Q: The target is the metallopeptidase domain-containing protein from Candidatus Woesearchaeota archaeon, and the binder is a nanobody, numbered straight along its chain.
Target sequence: MEKRIIALARKAFHLFPHKIDEPKFKVLERDEFEDLLLKSPIIKHHKEDIDFSPALSCFKGDNVEVCFCPEIIRHFNEKDDFIIALALHELYHIWNRIMVNSEEEAIMSENLVHYELGKDFPEYAKLLY
Starting nanobody sequence: QVQLQESGGGLVQPGGSLRLSCAASGLTISIYTMGWFRQAPGKEREFVAMILVLVGFTDYADSVKGRFTISRDNGKNTVYLQMDSLKPEDTAVYYCAALRARGFGLRSPARYSSWGQGTQVTVSS

The predicted pose of the binder on its target:
Amino acid sequence: MEKRIIALARKAFHLFPHKIDEPKFKVLERDEFEDLLLKSPIIKHHKEDIDFSPALSCFKGDNVEVCFCPEIIRHFNEKDDFIIALALHELYHIWNRIMVNSEEEAIMSENLVHYELGKDFPEYAKLLY
Amino acid sequence: QVQLQESGGGLVQPGGSLRLSCAASGLTISIYTMGWFRQAPGKEREFVAMILVLVGFTDYADSVKGRFTISRDNGKNTVYLQMDSLKPEDTAVYYCAALRARGFGLRSPARYSSWGQGTQVTVSS
């Protein structure tokens, strides 16, 4: 599962139409992944959203990581196209690189990414919605 | 206190049209995902349409695509569902819903935290 997710994420990076440095792709167990999610202004007050958040982009200065949670992915869809769509979604977060310090900014960032992914990859976007 | 109030339901003949409105108070729709759902007697509540209000992205259930149009008016803090070419199968209580949380699964009723009371749409000769 881990090797497959990483391979599909790299495939998504090669499809990505904008110039960014390739992030580090990681797979995390659910507990560690949830700890990262709970730092989000939205998730910390809406824990019910954890099961709807199978990937996350983490910015540590110039270092960018994209983390996937296989347990949450299995909850949605384990097919190759879903995992590619999920990775593309995270790559739009990296490309936009919006600093998120509030729930409103997090909602705005998510909406913008959904819009951009939907314009460039409408068939992949349908798998996520 | 968040409130969603649907209006515009009624009785209409097959092939007819209705326009539903969902007026929101206690929230500003511009930063929300707004959705329309419906529930026919004896059936589960099902997805009809949604809009990412900020950016104007819309999505529809296959059964209504091409016949229904979701839209918004931020100045009136209201979303609309224009329903054209109505069929008896469209008979249901229609609900407006709001979602502020992030994530996926925007077609699922379980994602939405705020709901209106519903408006009846009946399509019958």
Every structure and every outcome here is computed, not measured, so each binding effect is a prediction. The first variant makes two swaps in CDR1, S30→R and I31→M. How does it fare?

A: It scores above the parent sequence and replaces it. In the start, the binder's S30 has no steady contact with the target, while I31 rests against target E104. After the swaps, R30 forms a salt bridge with E104, and M31 touches both E104 and I107. A positive charge facing a glutamate, beside a longer nonpolar side chain, plausibly accounts for the gain, but the two swaps arrive together and cannot be credited separately.

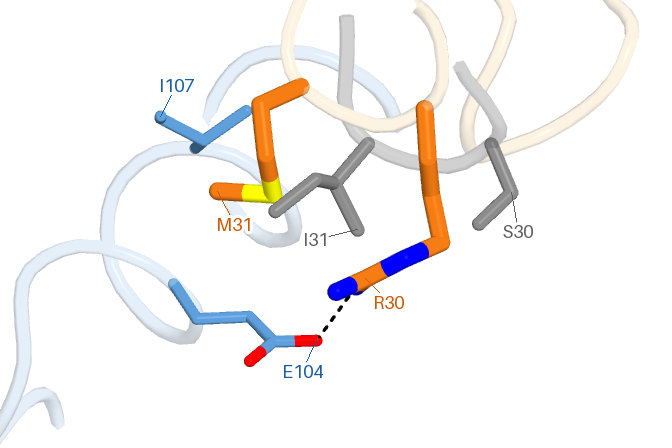
S30→R and I31→M in close-up, with the old side chains gray, the new ones orange and target residues E104 and I107 blue. In every panel, a dashed line is a polar contact in that particular model; some don't hold up in repeat predictions, and the text doesn't count them.

Q: Next, a single swap in CDR3: L106→S. What happens when this leucine becomes a small polar residue?

A: The variant scores below the parent sequence, which stays in place. L106 lies against Y129 of the target, and S106 hardly reaches it. A few contacts appear elsewhere, including a hydrogen bond from the binder's R102 to target S53, yet they don't make up the difference. The likely reason is that serine offers too little nonpolar surface to an aromatic neighbor.

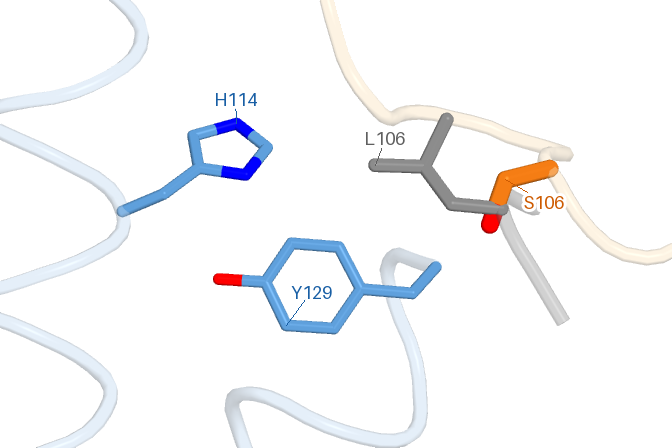
L106→S in close-up, with target residues H114 and Y129.

Q: Another variant pairs M31→T in CDR1 with P109→A in CDR3. Does it hold up?

A: No, it comes out below the parent sequence, so nothing is carried forward. M31 touches target E104 and I107, whereas P109 has no steady contact to lose. The model cannot place this variant with confidence, so there are no new contacts to compare. Threonine is shorter and more polar than methionine, which may suit the spot beside I107 less well, though the P109 swap could also contribute.

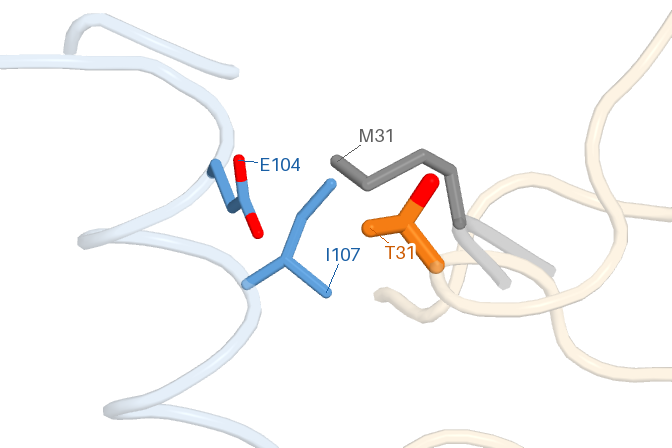
M31→T in close-up, with target residues E104 and I107.

Q: What about L106→I together with R111→P, both in CDR3?

A: This pair also scores below the parent sequence, and the parent is kept. The direct contacts look much the same: I106 still lies against target Y129, and P111 still touches target F52. What disappears is a salt bridge between the binder's R100 and target E103. Losing that charge pairing may be part of the cost, but the contacts don't show which swap is responsible.

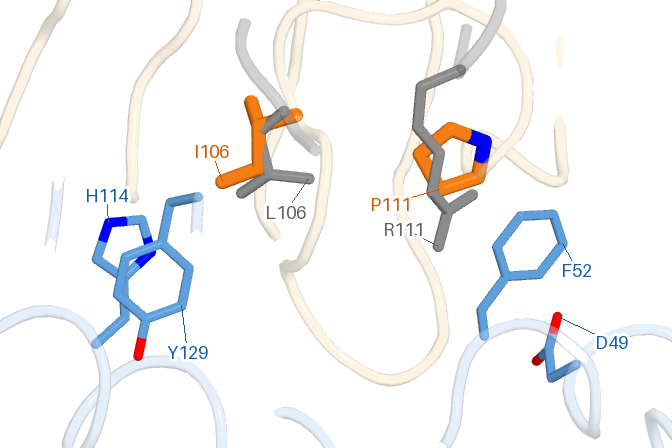
L106→I and R111→P in close-up, with target residues D49, F52, H114 and Y129.

Q: Suppose both M31 and R111 become lysine, M31→K and R111→K. Is a positive charge at each position enough?

A: Apparently not: the variant falls far below the parent sequence and is dropped. In the parent, M31 touches target E104 and I107, and R111 lies against target F52. With two lysines, the predicted complex has no dependable arrangement, so their contacts can't be read. One possible cause is the charge that K31 brings next to nonpolar I107. Since R111→K keeps its charge, charge alone does not explain the drop, and the two effects remain tangled.

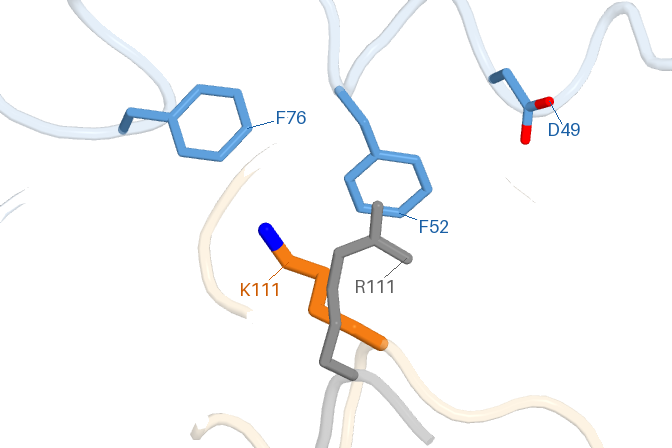
R111→K in close-up, with target residues D49, F52 and F76.

Q: Turning to CDR2, the variant is F57→L alone. How does leucine compare with the aromatic ring?

A: It scores far above the parent sequence and becomes the new parent. F57 touches target H114 and Y115; L57 keeps H114 and meets Y129 instead. Nearby, the binder's M50 and D59 also gain contact with Y129, and L54 gains N111. A smaller, nonaromatic side chain may let this part of CDR2 settle more closely against the target. As the only swap, F57→L accounts for the whole predicted gain.

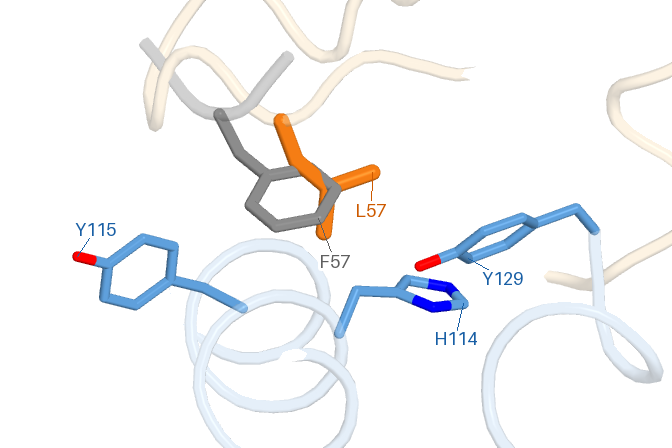
F57→L in close-up, with target residues H114, Y115 and Y129.

Q: With L57 in place, the next variant changes only M31→N. Can asparagine do methionine's job?

A: Not according to the prediction, which puts it below the parent sequence; M31 stays. Methionine touches target E104, I107 and M108, while N31 makes only faint contact with the first two. The binder's R100 and R102 pick up contacts with target E103 and D49, but R102 loses I107. Asparagine is shorter and polar, a plausible mismatch for the nonpolar I107 and M108.

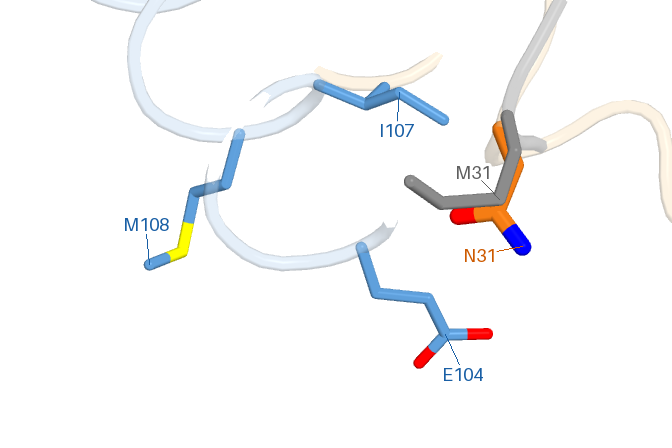
M31→N in close-up, with target residues E104, I107 and M108.

Q: Now L52→Q in CDR2 is combined with G103→E in CDR3. What do these two do?

A: They send the variant far below the parent sequence, which is retained. L52 lies against target N111 and H114, and G103 sits lightly near F52, S53, E110 and H114. No trustworthy placement emerges for the new side chains. E103 would bring a negative charge close to target E110, so repulsion is a reasonable suspicion, but the loss of L52's nonpolar side chain may matter too.

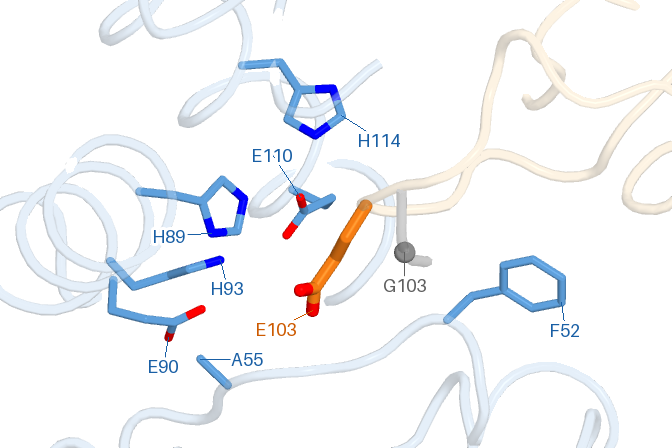
G103→E in close-up, with target residues F52, A55, H89, E90, H93, E110 and H114.

Q: Two CDR3 arginines are replaced in the following variant: R107→F and R111→M. Can nonpolar side chains stand in for them?

A: The pair lands far below the parent sequence, and both arginines stay. R107 lies against target Y129, while R111 touches F52 and forms a salt bridge with D49. The model reaches no firm pose for the replacements. Methionine cannot form that salt bridge, which may explain part of the fall, but neither swap is tested alone here.

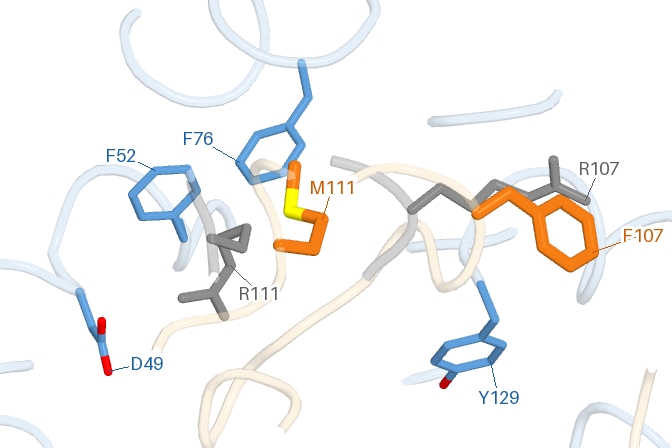
R107→F and R111→M in close-up, with target residues D49, F52, F76 and Y129.

Q: Another CDR3 pair enlarges two nonpolar residues, A101→L and L106→F. What is the result?

A: This variant scores above the parent sequence and takes its place. A101 only grazes target I107, whereas L101 lies against E110 and N111. F106 keeps the old contact with Y129 and adds H114, while the binder's R102 loses I107. More nonpolar surface at the interface probably helps, but this result alone doesn't say which swap matters more.

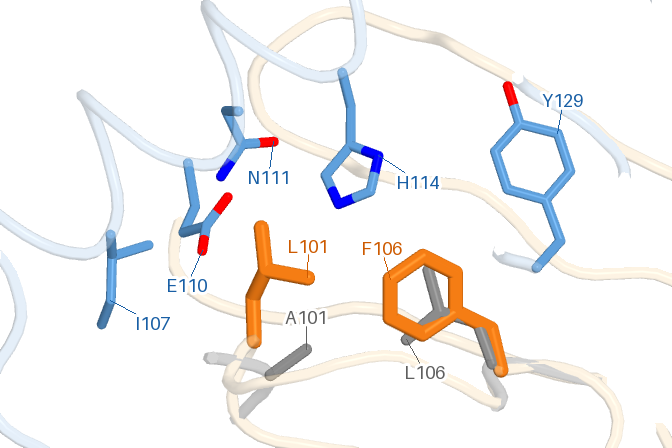
A101→L and L106→F in close-up, with target residues I107, E110, N111, H114 and Y129.

Q: On this new parent, CDR2 takes L52→S and V55→T. Can small polar side chains work there?

A: The prediction is unfavorable: far below the parent sequence, with no change carried forward. L52 gives up its contact with target H114, and S52 forms a hydrogen bond to N111 instead. T55 keeps V55's contacts with N111 and Y115, while the binder's M50 loses Y129. The new hydrogen bond may not repay the lost nonpolar contact, though V55→T cannot be ruled out as a contributor.

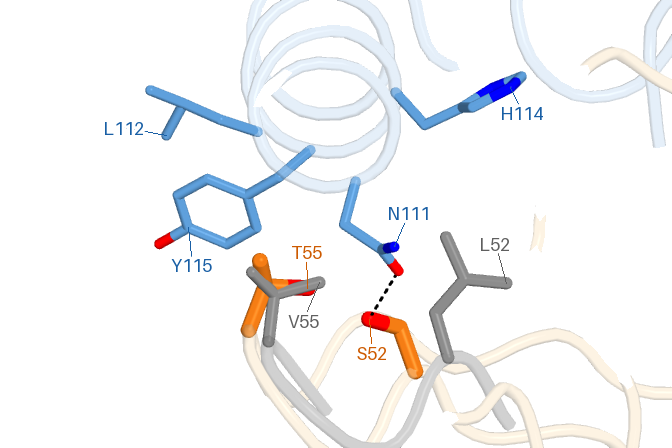
L52→S and V55→T in close-up, with target residues N111, L112, H114 and Y115.

Q: Position 57 comes up again, with L57→I on its own. Does the shape of the aliphatic side chain matter?

A: Hardly, it seems: the variant scores level with the parent sequence, and L57 is kept. I57 still touches target H114 and Y129 and adds Y115. The two side chains are equal in size and similarly nonpolar, which fits the lack of change. The extra contact brings no visible benefit.

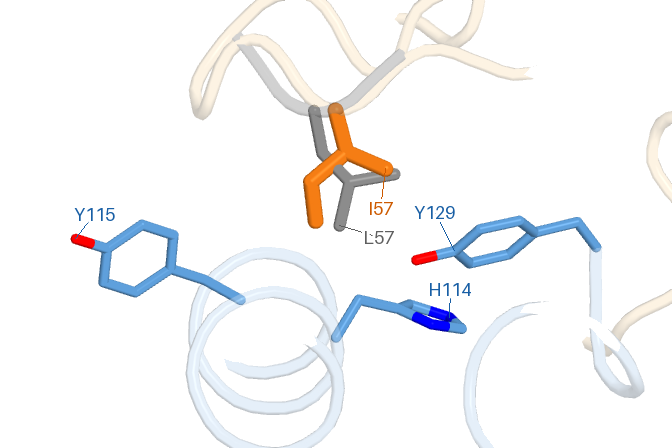
L57→I in close-up, with target residues H114, Y115 and Y129.

Q: What if M31→G removes the CDR1 side chain while L54→M changes CDR2?

A: The outcome is about even with the parent sequence, which remains unchanged. G31 only brushes target I107 and no longer engages E104, while M54 keeps L54's contacts with M108 and N111. Methionine is another flexible nonpolar residue, so its fit at 54 is unsurprising. Whether it offsets a small loss at 31 is unknown.

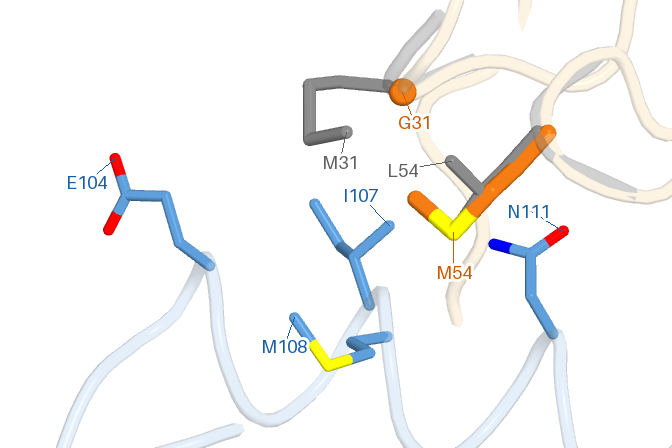
M31→G and L54→M in close-up, with target residues E104, I107, M108 and N111.

Q: The next variant joins L57→Y in CDR2 with R111→S in CDR3. How does it compare?

A: It drops far below the parent sequence, so L57 and R111 both remain. L57 touches target H114 and Y129, and R111 touches F52. The new complex is too uncertain to give reliable contacts. Tyrosine returns a bulky ring to position 57, and serine removes the charge at 111; either could hurt, and the pair doesn't separate them.

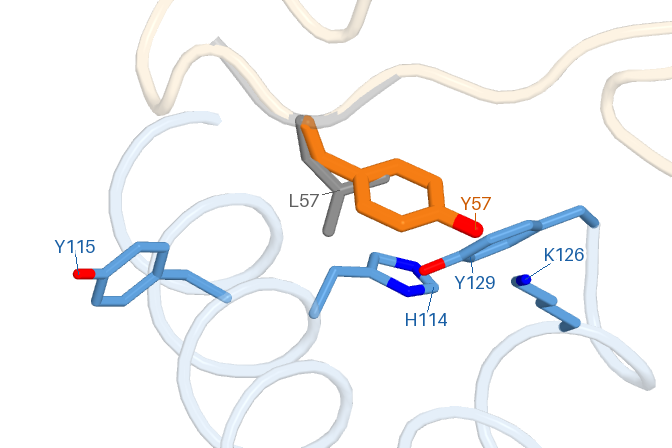
L57→Y in close-up, laid onto the earlier design's pose, with target residues H114, Y115, K126 and Y129.

Q: Finally, F106→L restores the earlier leucine while leaving L101 alone. Is the phenylalanine needed?

A: Seemingly not: this variant is on a par with the parent sequence, which keeps F106. L106 retains target Y129 but loses H114, and a backbone hydrogen bond between the binder's G105 and target L128 also goes. Either nonpolar side chain appears to serve. Because L101 without F106 does about as well as the pair, A101→L probably supplies most of the pair's earlier gain.

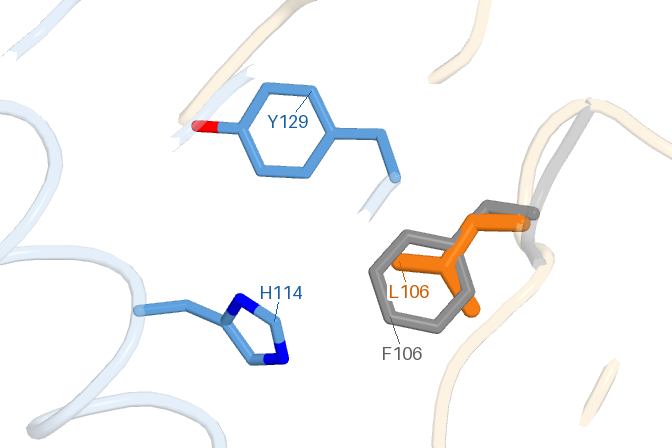
F106→L in close-up, with target residues H114 and Y129.

Q: Which sequence is the overall best, then?

A: It is the parent carrying S30→R, I31→M, F57→L, A101→L and L106→F, predicted to score far above the start.
Final nanobody sequence: QVQLQESGGGLVQPGGSLRLSCAASGLTIRMYTMGWFRQAPGKEREFVAMILVLVGLTDYADSVKGRFTISRDNGKNTVYLQMDSLKPEDTAVYYCAALRLRGFGFRSPARYSSWGQGTQVTVSS

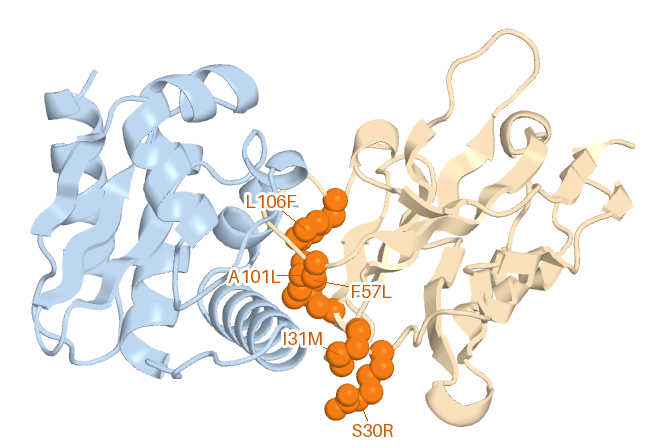
The whole final complex, with the target pale blue, the binder pale orange and the side chains that differ from the start shown as orange spheres.

Q: What does this target want from a binder?

A: The predictions favor a nonpolar CDR2 surface against target M108, N111, H114, Y115 and Y129. At 57, leucine or isoleucine is preferred to phenylalanine; tyrosine looks poor, though only in a pair. L52 is best kept nonpolar, since both polar replacements fall far, each alongside another swap. Position 54 seems to accept leucine or methionine.

In CDR3, L101 is favored, and 106 suits leucine or phenylalanine but not serine. F104 touches many target residues, including F76, L86 and L128, but is never varied. R111 is worth keeping: lysine, methionine, serine and proline all accompany losses, though always with a second swap.

In CDR1, R30 can pair with target E104. M31 is favored over asparagine, and threonine and lysine also look doubtful, while glycine is tolerated alongside L54→M. Near the acidic residues E103, E104 and E110, positive charge is a sensible choice and added negative charge a risk.